An arginine in a loop of the target, a DUF4252 domain-containing protein from Bacteroidales, stood out as a positive charge at a site rich in methionine, isoleucine and leucine. A 63-residue minibinder met the strands, helices and loops of this site mainly through two helices. All structures and binding effects described here were computed, and none of the binders was made or assayed.

Target sequence: MSMVMTLCGITASATDLFPKLYDSPNIETIYVSKAMMMNSNKSRDILYRQLNIYDSKNLDDLYIYTARTPEGIELADKELDSFKNKNKNLEILMRTKTEKEESVIYGIPSDNSGLYSTLIIMNHGKNFSMIVLTGKISLNFGQGG

Starting binder: MSPLSAREFIHQLLHNIYIFLYYLARQEKDGELRRRRQRRIADAVRVNGLDVPAALREGEALQ

Predicted structure:
């Protein structure tokens, strides 16, 4: 049973920041390559307008990891924790927690420009979801209104 | 100007990413593969406790 869905029209990069999640049968993975994201002007416009990413040419890869079972959730928690320990320059950009749900946006700075080379949007409630974006990404937290 | 709460902002961002993915999956010419990908994306939306936007549901009905 395949737990991975790839949205790639031409070439897929196998480089993955969370390879143990990618390879796990308890983790459903969606991968979208840069080539696929750039394949349609309308698709790019939706993404950049909605994600508030500053420059369309600066997004490389998109991974989404979803865990629905206790085993998958435990693995995802462990691997994210390991990633945080390995990447000491990881910043918490936004965090919210309720009785039912915790959500966090993490970022790894690209340089001194306020851009991030990696953004991780994690949502942990009944299930686990983690979206990993790579490139040179800027978020505008005030644009949500 | 007051910003969205952190929860509202993150949920909006998740929704928009899933709408984007659904739109990309519509580009697939093989009907069975397209429907499979769209079902997986819709399921991921539900797993995360997010509402499927009306536009996504309408797009599914047109397929």
């Amino acid at each position: 049973m395949s737990m991975v869905m790839t949205l790639c029209g031409i070439t897929a990069s196998a480089t993955d920041l969370f390879p143990k999640l990618y390879d796990s049968p308890n983790i459903e993975t969606i991968y979208v390559s840069k080539a696929m994201m750039m394949n349609s002007n309308k698709s790019r416009d939706i993404l950049y307008r909605q994600l508030n990413i500053y420059d369309s040419k600066n997004l490389d890869d998109l991974y989404i990891y979803t865990a629905r079972t206790p085993e998958g959730i435990e693995l995802a928690d462990k691997e994210l924790d390991s990633f945080k320990n390995k990447n000491k320059n990881l910043e918490i950009l936004m965090r919210t927690k309720t009785e039912k749900e915790e959500s966090v946006i993490y970022g790894i700075p690209s340089d001194n420009s306020g851009l991030y080379s990696t953004l991780i949007i994690m949502n942990h409630g009944k299930n686990f979801s983690m979206i990993v974006l790579t490139g040179k990404i800027s978020l505008n937290f005030g644009q949500g209104g | 100007m007051s910003p969205l709460s952190a929860r509202e902002f993150i949920h909006q961002l998740l929704h928009n990413i899933y709408i984007f993915l659904y739109y990309l999956a519509r580009q697939e010419k093989d009907g069975e593969l397209r429907r499979r990908r769209q079902r997986r994306i819709a399921d991921a939306v539900r797993v995360n406790g997010l509402d499927v936007p009306a536009a996504l549901r309408e797009g599914e009905a047109l397929q």

Each candidate was compared with the baseline, the best design up to that point. Swaps always refer to binder residues.

## Candidate 1

Predicted affinity decreased with P3->L/N16->S/Y18->L/L21->F. In the binder's first helix, N16 had hydrogen-bonded to the backbone of target Q50, while Y18 and L21 had both rested on target I64. Binder P3, in a loop, had no lasting contact. The variant could not be placed reliably, and no single swap could be blamed.

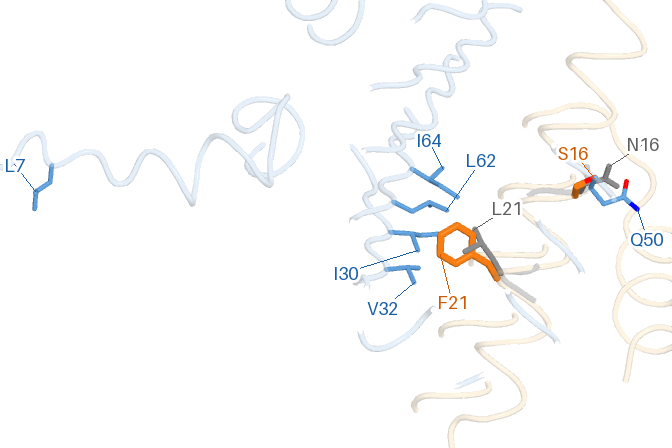
L21->F and N16->S near target I30, Q50 and I64, with old side chains gray, new ones orange and target residues blue. Only one of the repeated predictions is pictured each time, with dashes for its possible hydrogen bonds; the discussion ignores those that don't recur across predictions.

## Candidate 2

Y18->R alone was predicted to be harmful. The tyrosine had lain against target I64, and no dependable binding arrangement emerged with arginine. A charged group was probably a poor substitute for a ring beside this nonpolar strand residue.

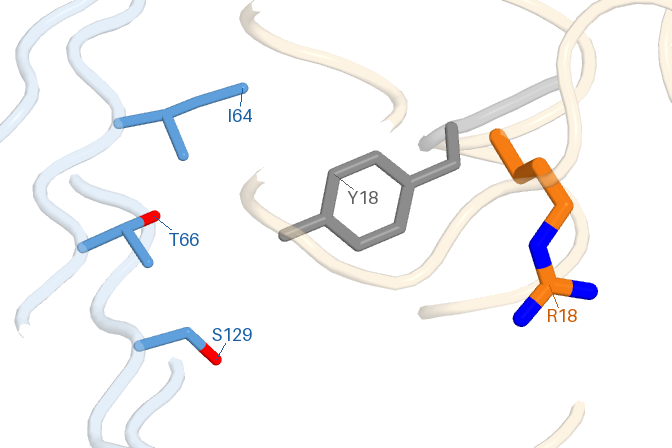
Y18->R beside target I64, T66 and S129.

## Candidate 3

R37->N, in the second helix, left computed binding about level, and the baseline stayed. Asparagine kept the packing against target M5 and L7 but lost the hydrogen bond to the backbone of target T6. That bond and the positive charge apparently contributed little.

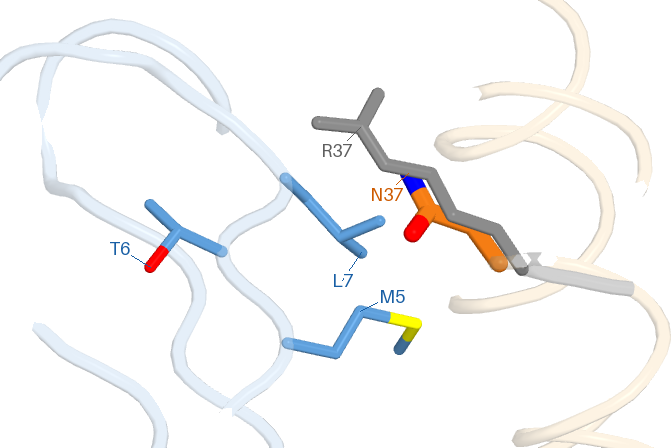
R37->N with target M5, T6 and L7.

## Candidate 4

The predicted effect of F9->P/L13->V/F20->Y/I41->V was negative. All the original side chains had made hydrophobic contacts, including binder F9 with target M94, I105 and F141, and binder L13 with target L51 and I121. The variant's placement was uncertain. Proline may have disturbed the first helix, although its effect was not isolated.

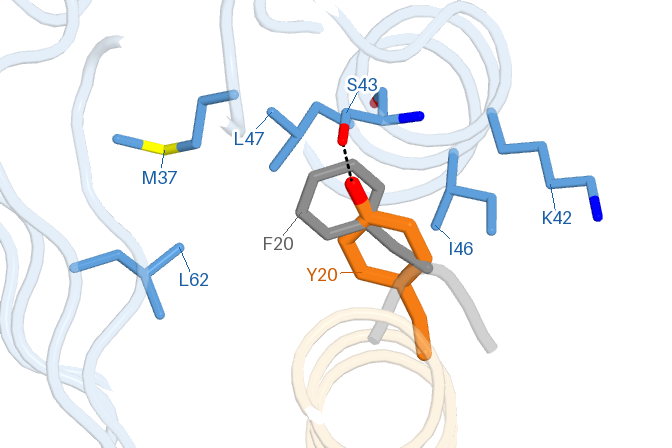
F20->Y among target M37, S43, L47 and L62.

## Candidate 5

With I19->V, predicted affinity increased greatly, and this candidate became the baseline. Neither side chain at this first-helix position touched the target consistently. Nearby, binder Y18 gained packing against target I131, while binder L21 lost it against target I64. The smaller residue may have let the helix settle differently, but the contacts did not explain so large a gain.

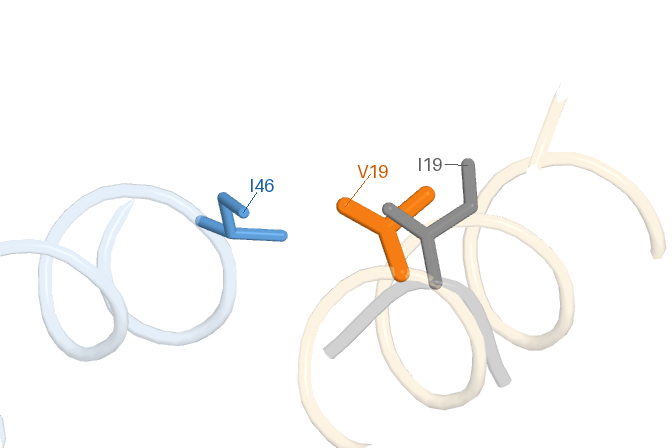
I19->V near target I46.

## Candidate 6

Computed binding went down sharply with D43->S. This second-helix aspartate had formed a salt bridge with the target's loop arginine, R68, while lying close to the like charge of target E28. Serine hydrogen-bonded to that arginine instead. In this baseline, neutral hydrogen bonds seemingly could not replace a closely packed charge pair.

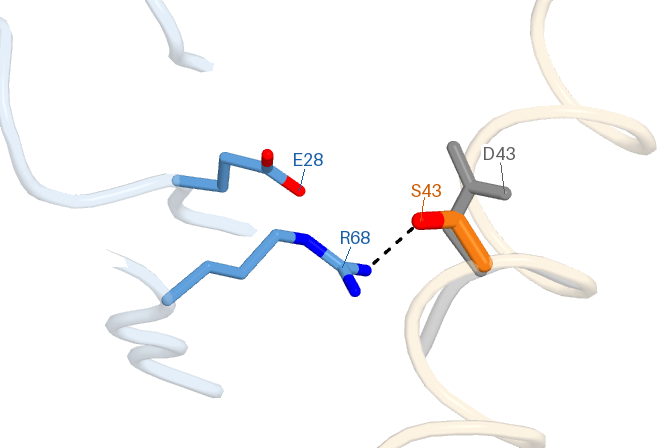
D43->S with target E28 and R68.

## Candidate 7

D43->E was predicted to be very harmful. Glutamate preserved the salt bridge to target R68 and remained near target E28, but no longer packed against the arginine. Binder Y18 also lost target I131. Charge alone thus appeared insufficient, and side-chain length probably mattered too.

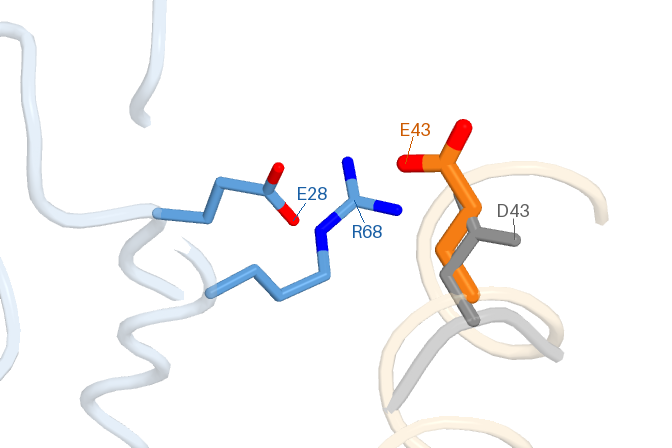
D43->E with target E28 and R68.

## Candidate 8

N16->L brought a large decrease in predicted affinity. Leucine lay against target Q50, as asparagine had, while binder Y18 lost its contact with target I131. A small amide may suit the polar glutamine better, though the hydrogen bond seen in the starting design was absent from this baseline, leaving the explanation uncertain.

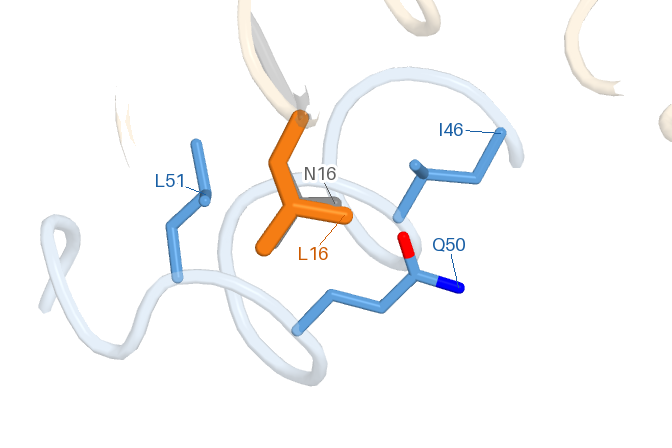
N16->L beside target I46, Q50 and L51.

## Candidate 9

For Y18->H/R37->Y/D43->Y/Q63->R, the predicted effect was strongly negative. Histidine only grazed target I64 and I131, and binder Y43 offered target R68 a hydrogen bond in place of the salt bridge. Binder Y37 stayed on target M5, whereas the binder's last residue lost its backbone hydrogen bond to target K42. Any of these changes could have contributed.

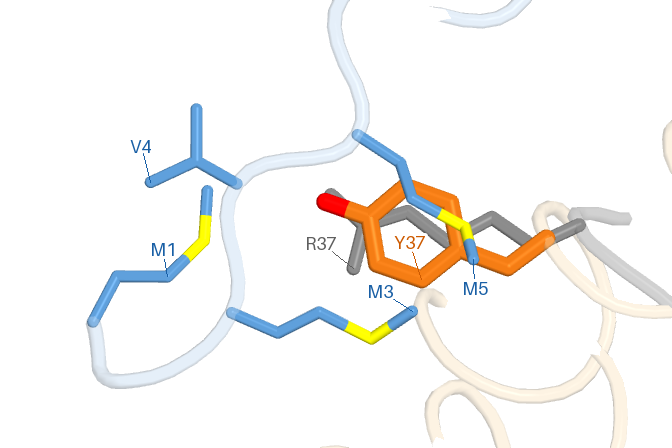
R37->Y near target M3, V4 and M5.

## Candidate 10

Y18->V sent computed binding steeply down. Valine made no persistent contact where tyrosine had covered target I64 and I131. Together with the arginine variant, this suggested that the position needed both reach and a broad nonpolar face, which an aromatic ring supplies.

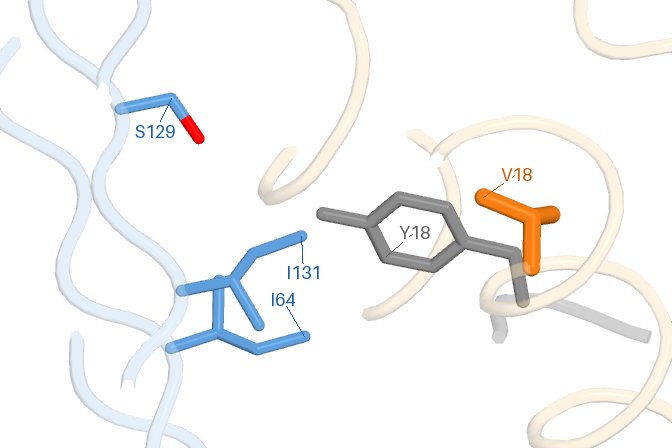
Y18->V with target I64, S129 and I131.

## Candidate 11

Predicted affinity decreased markedly with N16->M/L21->V/R37->G/I41->M. Binder N16 had touched target Q50, binder L21 target I30, and binder R37 and, faintly, I41 target M5. No trustworthy complex was obtained afterwards. Glycine and valine favor helices less than the residues they replaced, so the binder's fold may have suffered.

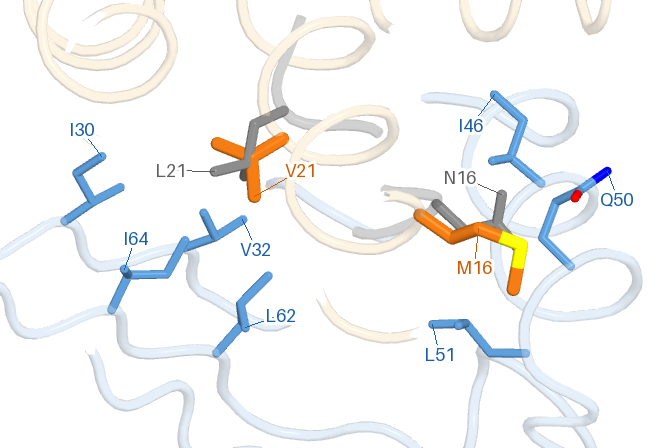
L21->V and N16->M near target I30, Q50 and I64.

## Candidate 12

M1->N/A6->P/L14->A/N48->A was predicted to be helpful, and all four swaps entered the baseline. Binder position 1 remained without a stable contact, and proline kept alanine's contact with target M94. Binder L14 had packed against target I121 and I131, and binder N48 had hydrogen-bonded to target N123 and S129; the alanines merely brushed these residues.

Meanwhile, binder I10 gained target V104 and binder I17 gained target L62. Smaller side chains may have let the first helix seat more closely, but no swap could be credited individually.

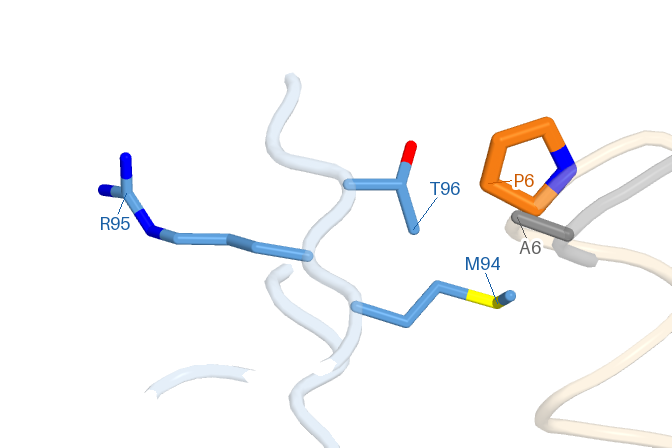
A6->P beside target M94, R95 and T96.

## Candidate 13

Y18->I/F20->M/L21->E/Q63->H had a large negative predicted effect. It removed the ring that met target I64 and I131 and the one that met target M37, I46 and L47. It also put a charge where binder L21 had skimmed nonpolar strand residues. These were plausible causes, but the variant's position on the target was unresolved.

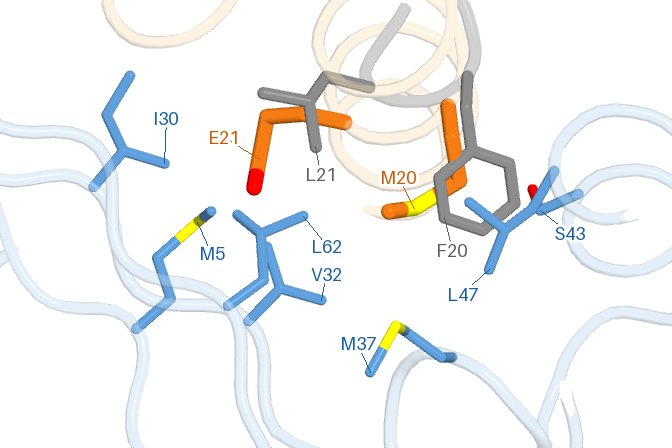
F20->M and L21->E among target I30, V32, M37 and L47.

## Candidate 14

Computed binding went far down with I10->L. Leucine retained contact with target M94, S103 and I105 but lost target V104. Because the two side chains are isomers, the result pointed to shape: isoleucine, branching nearer the backbone, probably fitted these strands better.

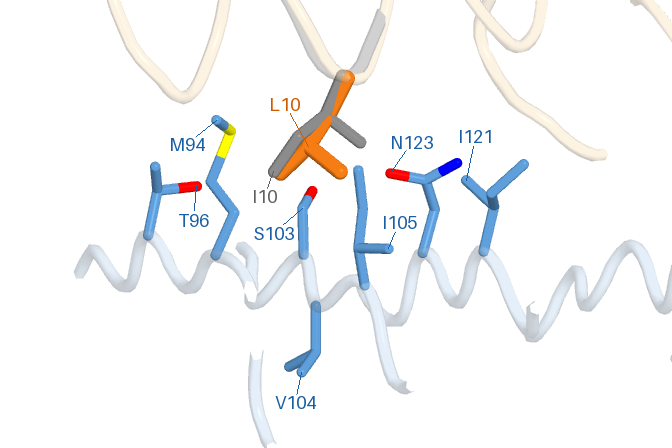
I10->L against target M94, S103, V104 and I105.

## Candidate 15

I10->F was predicted to be strongly harmful. The ring met target S103 and I121 but gave up target M94, V104 and I105, and farther along the helix binder F20 lost target M37. The extra bulk may have displaced the helix, consistent with a spot that selected for shape as well as hydrophobicity.

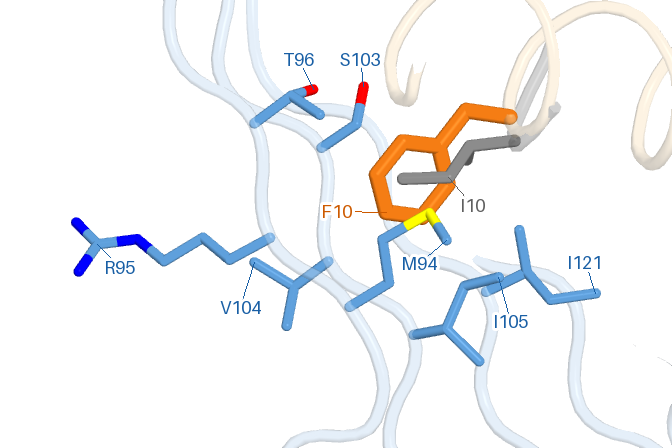
I10->F among target M94, S103, I105 and I121.

## Candidate 16

A large decrease in predicted affinity followed N16->R/L24->N/R37->K/R40->V. Binder position 16 traded its hydrogen bond to the backbone of target Q50 for one to that of target G145, and position 24 shifted from target L7 to M36. Lysine kept arginine's packing on target M5 and L7, while valine lost the hydrogen bond to the backbone of target M3. The individual costs could not be separated.

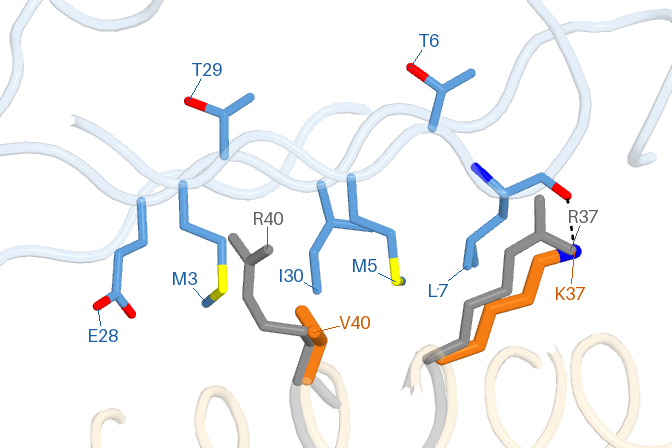
R40->V and R37->K near target M3, M5, L7 and I30.

## Candidate 17

With F9->W/A14->Y/F20->W/D43->Q, computed binding went down heavily. Binder Y14 formed new hydrogen bonds to the target backbone at I121, N123 and S129, and glutamine, like aspartate, scarcely reached target R68. However, binder W9 lost target M94, binder W20 lost target I46, and binder N16 left target Q50. The larger rings perhaps made their new contacts at the expense of the existing fit.

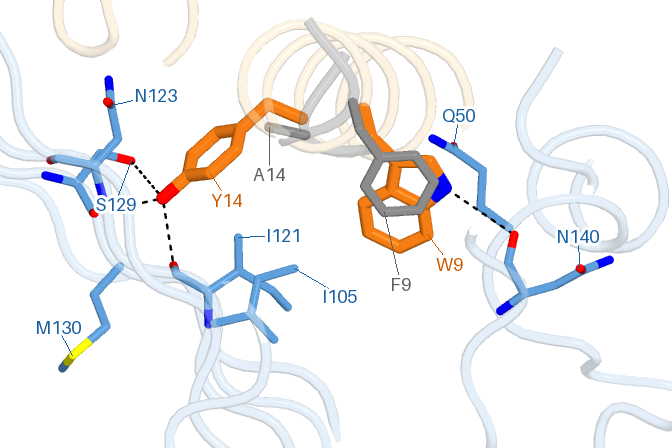
F9->W and A14->Y with target Q50, I105, I121, N123 and N140.

## Candidate 18

Predicted affinity increased with D43->S, and the swap was carried forward. In this baseline, aspartate hardly touched target R68, whereas serine hydrogen-bonded to both target E28 and R68. The same swap had been predicted to be very harmful in candidate 6, where it removed a salt bridge. After the swaps of candidate 12 there was no such bridge to lose, and a small neutral hydroxyl probably suited the oppositely charged neighbors better.

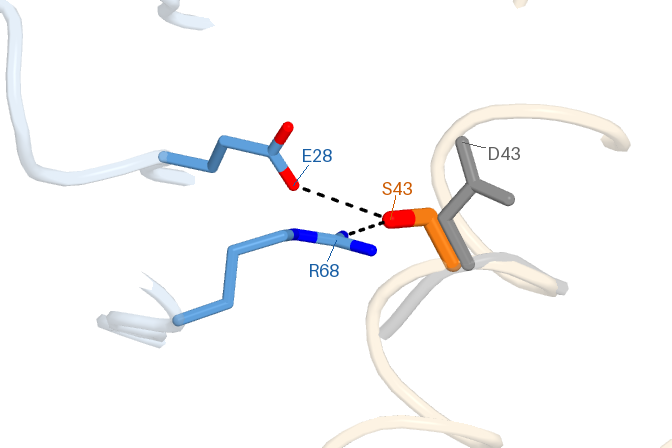
D43->S beside target E28 and R68.

## Candidate 19

For F20->A/L24->S/A48->Y/Q63->E, the predicted effect was large and negative, so the baseline stayed. Binder A20 no longer reached target M37, and binder E63 lost the light contacts that glutamine had made. Binder S24 added hydrogen bonds to target M36, N39 and S43, and binder Y48 settled against target N123 and S129. Elsewhere, binder I10 lost target V104 and binder I17 lost target L62. The new polar contacts probably failed to repay the lost hydrophobic packing, although none of these swaps was tried alone.

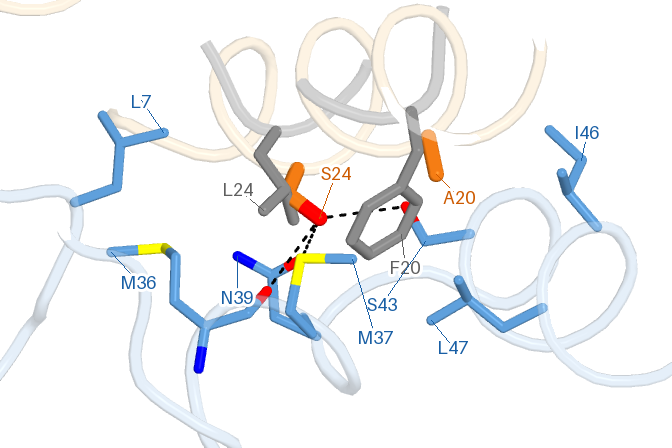
F20->A and L24->S among target M36, M37, N39, S43, I46 and L47.

## The resulting design

Candidate 18 was the best overall, carrying M1->N/A6->P/L14->A/I19->V/D43->S/N48->A. Its predicted binding was far better than that of the starting binder, and its interface was modelled with confidence.

Final binder: NSPLSPREFIHQLAHNIYVFLYYLARQEKDGELRRRRQRRIASAVRVAGLDVPAALREGEALQ

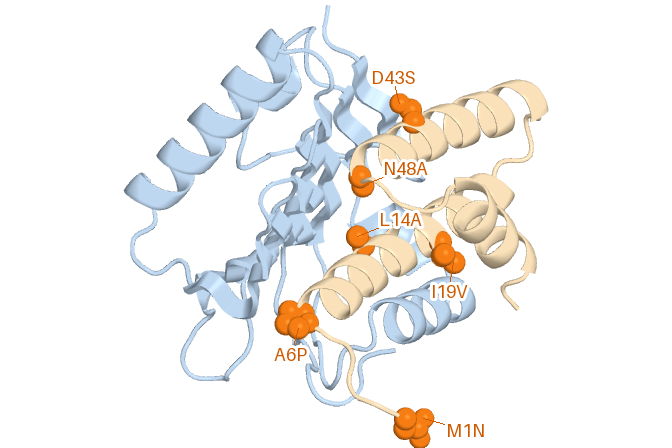
The whole final complex, with the target pale blue, the binder pale orange and side chains that differ from the start as orange spheres.

## What the predictions favored

The predictions favored a hydrophobic face on the binder's first helix. Binder F9 and I10 covered target M94 and I105, binder L13 and I17 shared target L51, binder Y18 lay on target I64 and I131, and binder F20 met target M37, I46 and L47. Single swaps supported isoleucine at binder position 10, the small amide of asparagine at 16, the tyrosine ring at 18 and valine over isoleucine at 19. Proline at 6 and alanine at 14 and 48 were favored only as part of a group.

On the second helix, binder R37, R40 and I41 gathered around target M5, and position 37 tolerated losing its charge. Binder position 43 called for a short polar side chain: aspartate where it could pair closely with target R68, and serine where it could not.

The changes to avoid, by these predictions, were leucine or phenylalanine at binder position 10, leucine at 16, a short or charged residue at 18, and glutamate at 43. Enlarging several interface residues at once was also disfavored, even when it added hydrogen bonds.